Student: This site mixes greasy side chains with a lot of lysine and arginine. How can a small binder cover the nonpolar parts and still accommodate the charges? The target is a transcriptional repressor from the Microgenomates group, or possibly one domain of it.

Target sequence: MTKIGIRYTKPRKLVFEALAHYSKPVSVAEINYYLKNKIDLSSIYRTLELMKKSNIAEETEFGDGKKRYELISEKGHHHHLICENCGDIEDIKMKEDELLNKVKTKSKFAIKKHKLEFFGLCPNCQ

Starting 66-residue minibinder: SRRERLVREIKAIQRAVVRQGYGLEEAVEAILDHIEENRATEPEMQAVTAAGLEAFFEEKARLAAQ

Tutor: Every structure and binding effect here is computed, not measured. In the starting model, binder helix 2 lies against target Tyr8, Arg12, Lys13, Phe16 and Leu50, while helix 3 meets target Lys53 through Ile56 and Glu74. Each trial mutates the running best and is compared with it.

Student: What does p.Glu42Asp do?

Tutor: Predicted affinity decreases. Glu42, in binder helix 3, packs against target Lys53 and forms a salt bridge with it. Aspartate keeps the charge but is one carbon shorter and only grazes that lysine, which suggests that reach matters. Binder Glu25 also loses its salt bridge, and Gln46 a hydrogen bond.

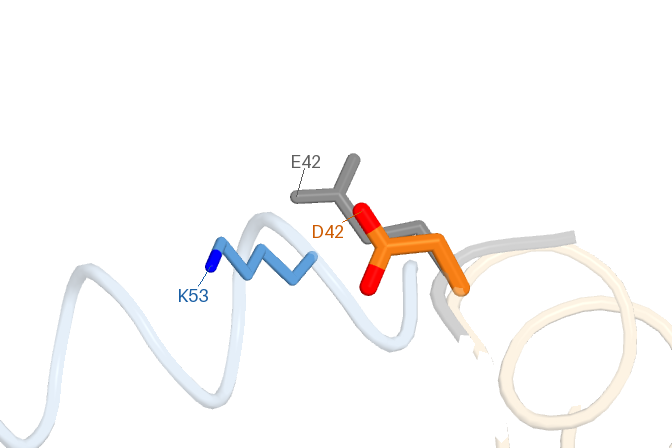
Binder p.Glu42Asp beside target Lys53, with the old side chain gray, the new one orange and the target blue. Dashes in these pictures mark polar contacts in a single prediction; the discussion ignores those that don't recur across predictions.

Student: And p.Glu25Met, in helix 2?

Tutor: Predicted affinity increases, making this the running best. The glutamate pairs with target Lys13 and touches Phe16, but sits near the like charge of target Glu17. Methionine gives up the salt bridge and packs on Lys13 and Phe16. It probably helps by offering nonpolar surface without the repulsion.

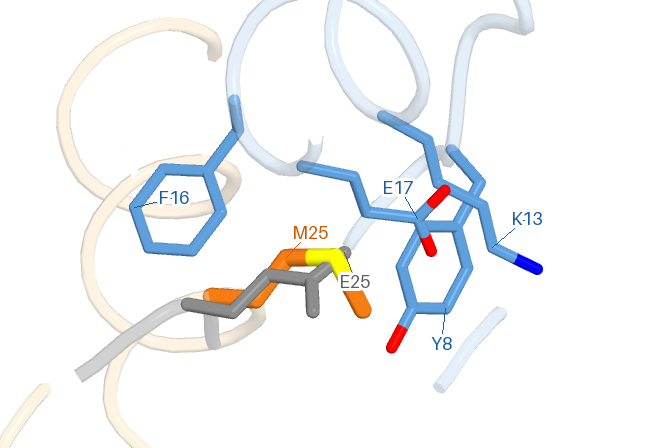
Binder p.Glu25Met with target Lys13, Phe16 and Glu17.

Student: How about p.Gln20Met, in helix 1?

Tutor: It decreases predicted affinity. Binder Gln20 only brushes target Ile4, and methionine finds no lasting contact. So small a change in contacts leaves the result unexplained.

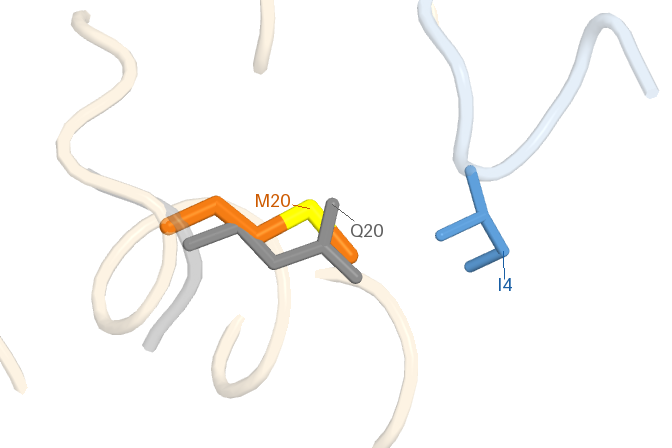
Binder p.Gln20Met near target Ile4.

Student: What happens with p.Glu29Phe/p.Leu63Gln?

Tutor: Predicted affinity is essentially unchanged, so neither mutation is kept. In helix 2, Glu29 packs on target Tyr8 and Arg12, forming a salt bridge with the latter. Phenylalanine loses the bridge but extends the packing to Lys13 and Phe16, and binder Ile31 meets target Ile56. Gains and losses may cancel. Position 63, in helix 3, has no stable target contact either way.

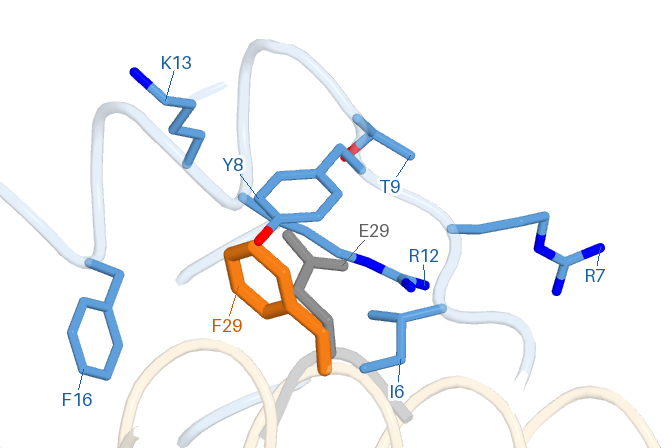
Binder p.Glu29Phe with target Tyr8, Arg12, Lys13 and Phe16.

Student: What about p.Glu42Ser?

Tutor: There is a large decrease in predicted affinity. Glu42 rests against target Lys53, whereas serine makes no sustained contact. Binder Gln46 also loses its hold on target Lys53 and Asn55. A long side chain at 42 seems to support this whole patch.

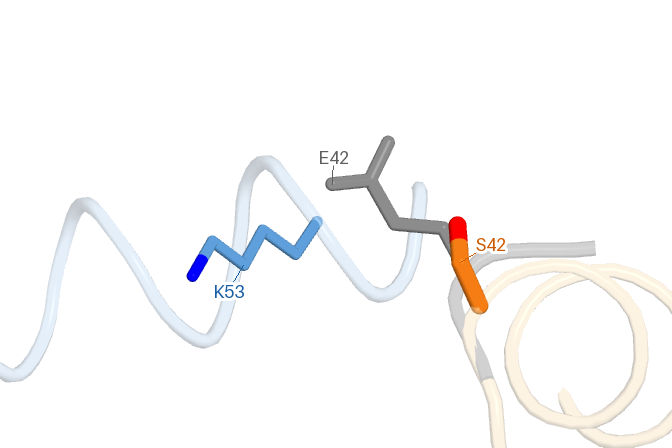
Binder p.Glu42Ser and target Lys53.

Student: What comes of p.Gln46Asn, in helix 3?

Tutor: Predicted affinity decreases. Glutamine hydrogen-bonds to the backbone of target Lys53 and packs on Asn55; asparagine makes only a hydrogen bond to Asn55. Binder Glu42 loses its packing on Lys53, although helix 1 gains contacts with target Lys3 and Ile4. The shorter side chain may fill this space less well.

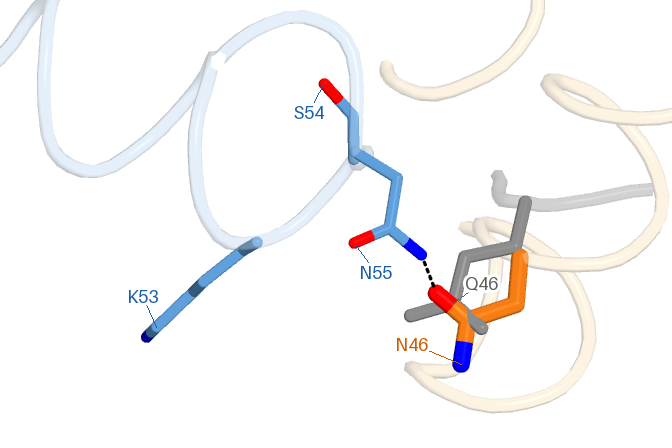
Binder p.Gln46Asn with target Lys53, Ser54 and Asn55.

Student: How does p.Glu29Arg fare?

Tutor: Predicted affinity decreases sharply, and the binder adopts a different pose. Position 29 leaves target Tyr8 and Arg12, instead packing on Phe16 and forming a salt bridge with Glu17. A positive charge facing target Arg12 plausibly disfavors the original arrangement.

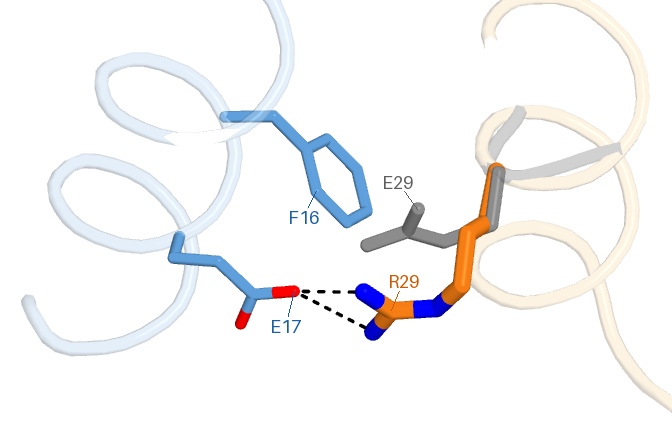
Binder p.Glu29Arg near target Phe16 and Glu17, with the old binder laid onto the new pose.

Student: And p.Gln20Met/p.Ala30Met?

Tutor: The pair decreases predicted affinity. Met20 again loses the faint contact with target Ile4. Position 30, in helix 2, packs on target Ile6 as either residue, and binder Glu29 gains contact with target Arg7. Since Met20 is unfavorable alone, we cannot blame Met30.

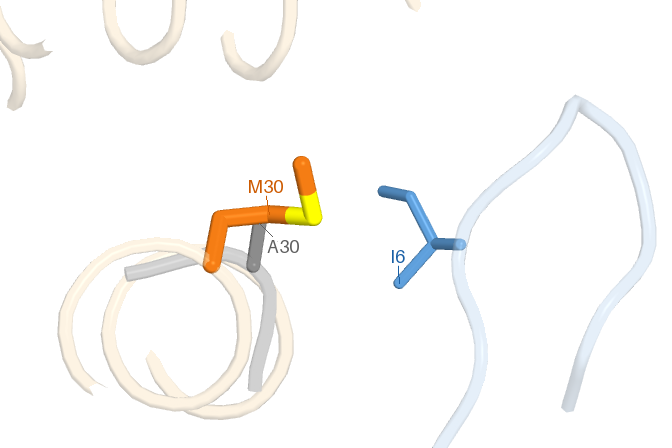
Binder p.Ala30Met against target Ile6.

Student: What does p.Tyr22Arg do, in the loop before helix 2?

Tutor: Predicted affinity holds about steady, and tyrosine stays. It packs on target Met1 and Ile4 and hydrogen-bonds to the Met1 backbone, while arginine has no persistent contact. These contacts at the target's chain end apparently contribute little.

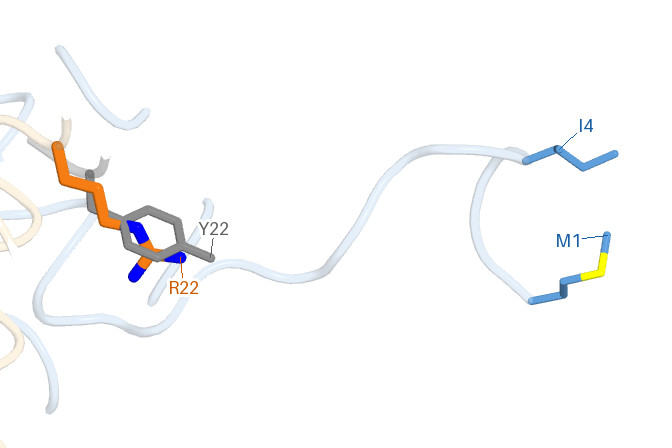
Binder p.Tyr22Arg near target Met1 and Ile4.

Student: What about p.Met45Phe/p.Phe57Trp, both in helix 3?

Tutor: Predicted affinity decreases greatly. Position 45 still packs on target Lys53 and Ser54, and 57 on target Glu74. However, binder Gln46 loses target Lys53 and Asn55, while binder Thr49 picks up Asn55. The bulkier rings may shift the helix, but their effects cannot be separated.

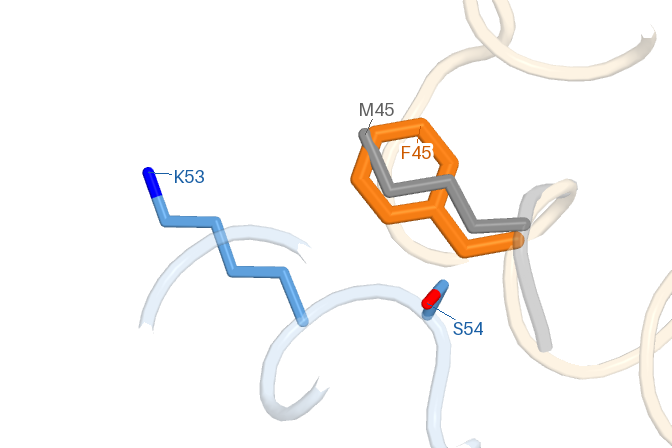
Binder p.Met45Phe with target Lys53 and Ser54.

Student: How about p.Glu29Met?

Tutor: It increases predicted affinity and joins Met25 in the running best. Methionine gives up the salt bridge to target Arg12, keeps packing on Tyr8 and Arg12, and adds Phe16. A flexible, uncharged chain probably fits well between the rings and the arginine's hydrocarbon stem. Phenylalanine touches more residues without a gain, albeit alongside another mutation, so fit may matter more than coverage.

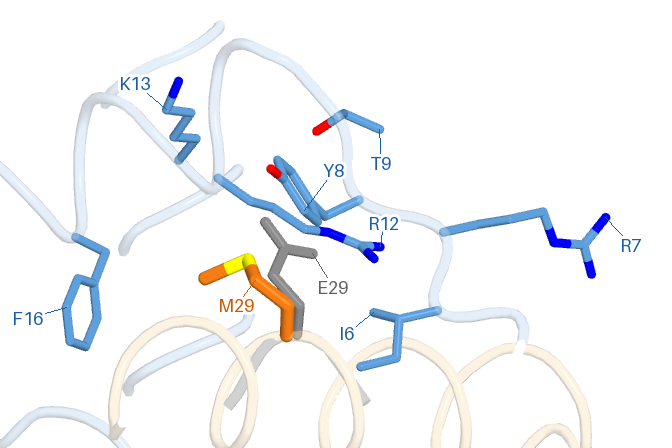
Binder p.Glu29Met with target Tyr8, Arg12 and Phe16.

Student: What happens with p.Leu32Tyr/p.Met45Gln?

Tutor: Predicted affinity decreases steeply, and the model cannot place the binder reliably. In the running best, Leu32 of helix 2 packs on target Arg12 and Leu50, and Met45 on target Lys53 and Ser54. Extra bulk at 32 or polarity at 45 might disrupt this, but there are no trustworthy new contacts to judge from.

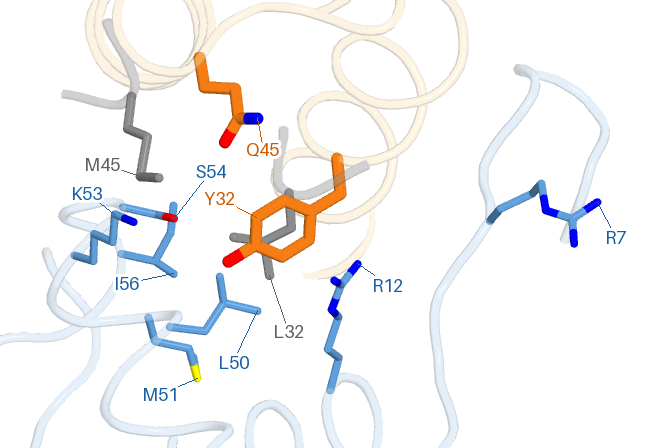
Binder p.Leu32Tyr/p.Met45Gln with target Arg12, Leu50, Lys53 and Ser54.

Student: And p.Leu24Tyr/p.Asp33Asn, both in helix 2?

Tutor: Predicted affinity increases, and both enter the running best. Tyr24 retains leucine's packing on target Phe16 and adds a hydrogen bond to the backbone of target Ile72. Position 33 goes from packing on target Arg7 to hydrogen-bonding with its backbone. Binder Gln20 also gains backbone bonds to target Thr2 and Ile4, and packs on Lys3. The added hydrogen bonds may help, though neither mutation can take the credit alone.

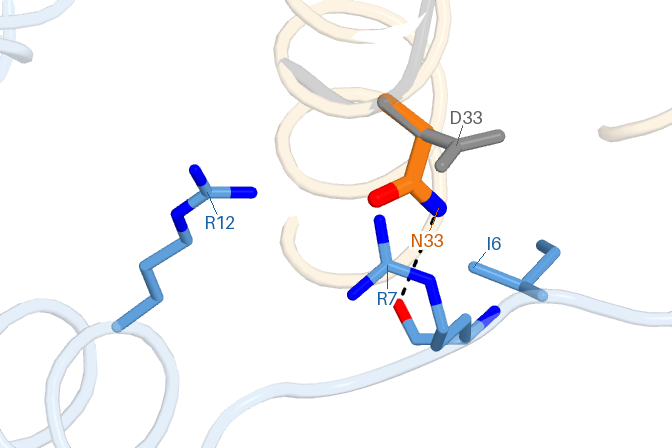
Binder p.Asp33Asn near target Ile6, Arg7 and Arg12, with the old binder laid onto the new pose.

Student: What does p.Gln46Lys do?

Tutor: It leaves predicted affinity about the same and is not kept. Lysine loses the hydrogen bond to the backbone of target Lys53 but still packs on Asn55. Given the asparagine result, length and packing seem more important here than that bond.

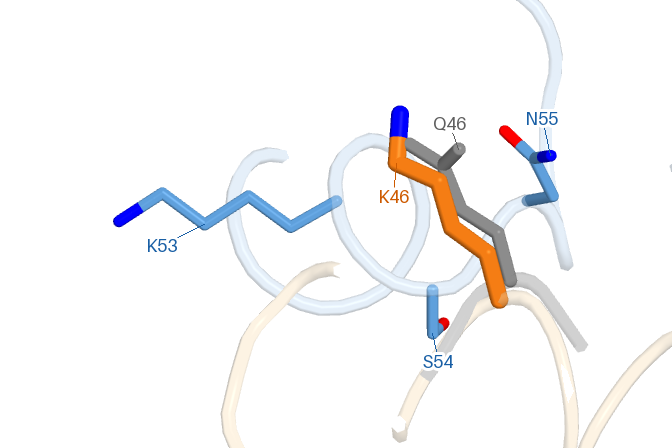
Binder p.Gln46Lys with target Lys53, Ser54 and Asn55.

Student: How does p.Asn33Asp/p.Glu42Ser fare?

Tutor: Predicted affinity decreases. Asp33 exchanges the backbone hydrogen bond to target Arg7 for a salt bridge, and Ser42 scarcely reaches target Lys53. Binder Gln20 loses its bonds to the target backbone, while binder Leu32 and Glu36 gain packing on target Met51 and Leu50, respectively. Serine's earlier penalty could account for the decrease, so the role of Asp33 is unclear.

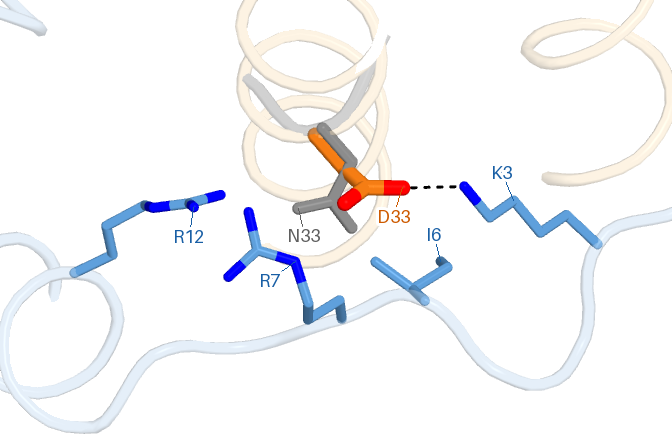
Binder p.Asn33Asp with target Arg7 and Arg12.

Student: What about p.Met29Trp/p.Asn33Gln?

Tutor: Together they decrease predicted affinity. Trp29 adds target Met1 and Lys13 to methionine's partners. Gln33 keeps the backbone bond to target Arg7, adds one to Gly5, and packs on Ile6 and Arg7. Despite further packing gains elsewhere, binder Gln20 and Tyr22 lose their bonds to the target backbone. The larger residues may displace the target's N-terminal loop.

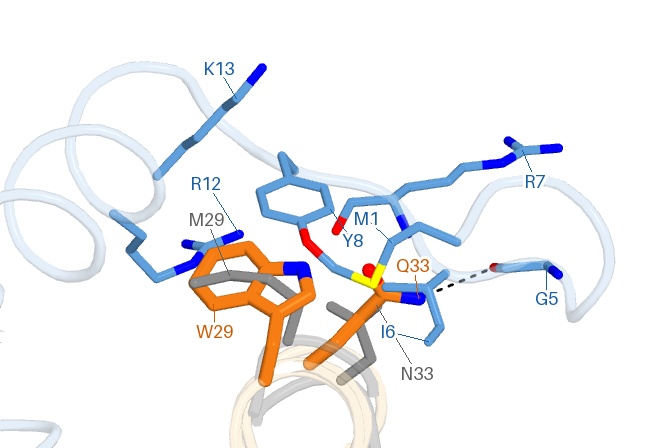
Binder p.Met29Trp/p.Asn33Gln with target Gly5, Arg7, Tyr8 and Arg12.

Student: And p.Gln20Met/p.Met45His?

Tutor: The decrease in predicted affinity is large. Met20 still touches target Ile4, but its side chain cannot make glutamine's hydrogen bonds to Thr2 and Ile4. His45 replaces packing on target Lys53 and Ser54 with a hydrogen bond to Ser54. Binder Tyr22, Leu32 and Glu42 lose contacts too. Both mutations may contribute.

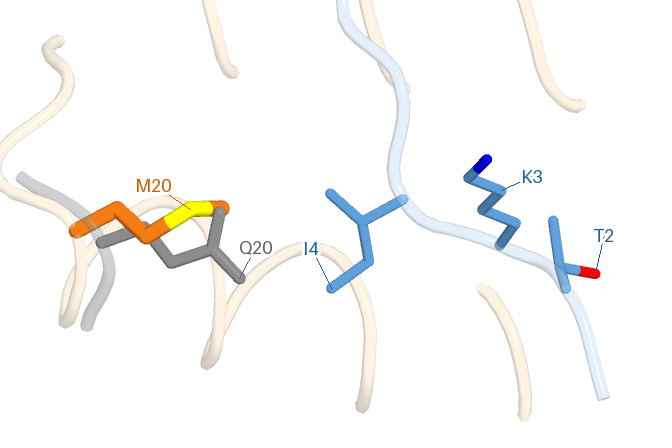
Binder p.Gln20Met with target Thr2, Lys3 and Ile4.

Student: What comes of p.Asn33Trp?

Tutor: Predicted affinity hardly moves, so asparagine stays. Tryptophan trades the backbone bond to target Arg7 for packing on Arg7 and Tyr8. Binder Leu32 gains target Met51, but binder Tyr24 loses its hydrogen bond and Glu36 its salt bridge to Arg7. Packing seems able to compensate for those polar contacts.

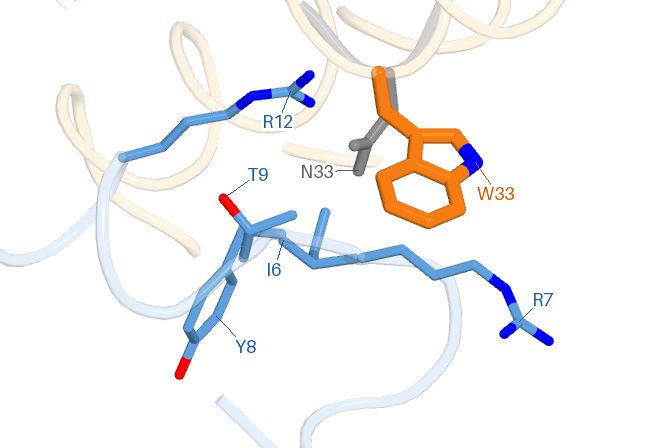
Binder p.Asn33Trp with target Arg7, Tyr8 and Arg12.

Student: How about p.Glu42Lys/p.Phe57Arg?

Tutor: There is no appreciable change in predicted affinity, and neither is kept. Lys42 packs on target Lys53 despite the reversed charge, again pointing to length. Arg57 replaces packing on target Glu74 with hydrogen bonds to the backbone of Ser73 and Glu74, and binder Ile31 and Phe56 gain contacts. One mutation could be masking the other's cost.

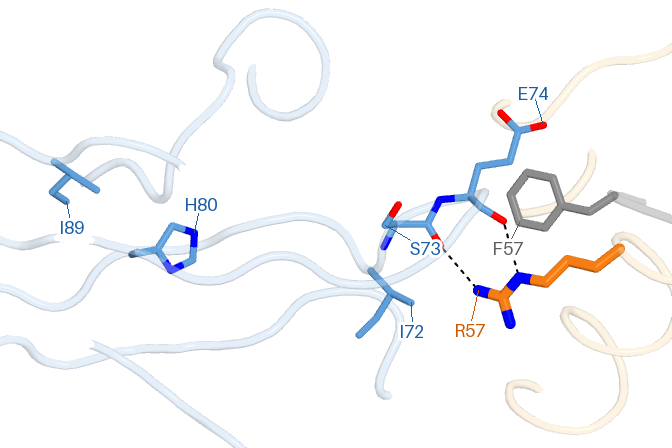
Binder p.Phe57Arg with target Ser73 and Glu74.

Student: Which design is best overall?

Tutor: The one carrying p.Leu24Tyr/p.Glu25Met/p.Glu29Met/p.Asp33Asn. Its predicted affinity is far above that of the start, and its interface is modelled with confidence.

Final sequence: SRRERLVREIKAIQRAVVRQGYGYMEAVMAILNHIEENRATEPEMQAVTAAGLEAFFEEKARLAAQ

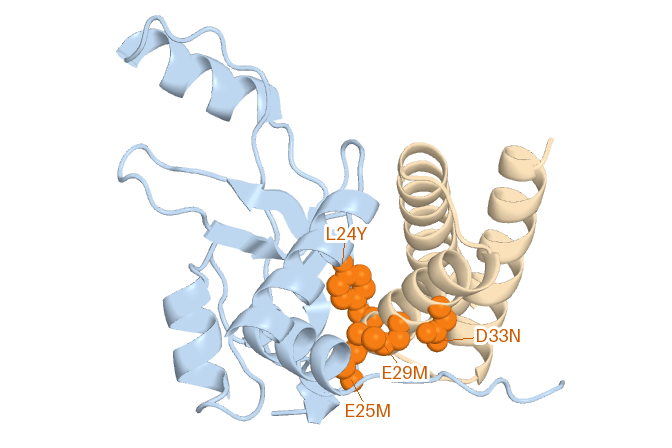
The final complex, with the target pale blue, the binder pale orange and side chains that differ from the start as orange spheres.

Student: So what does this target want from a binder?

Tutor: The predictions favor a largely nonpolar face on binder helix 2. Methionines at 25 and 29, with Tyr24 and Val28, cover target Phe16, while Leu32 lies against target Arg12 and Leu50. Both methionines outperform glutamates that form salt bridges.

Around that face, they favor polar groups that reach the target backbone, as binder Gln20, Tyr24 and Asn33 do, although tryptophan is tolerated at 33. Binder Glu36 supplies salt bridges to target Arg7 and Arg12. On helix 3, they favor long side chains at 42 and 46, apparently more for reach than charge, and Met45 against target Lys53 and Ser54.

They argue against shortening 42 or 46, arginine at 29 and methionine at 20. Tryptophan at 29, tyrosine at 32 and replacements for Met45 also look risky, though each appears only alongside another mutation.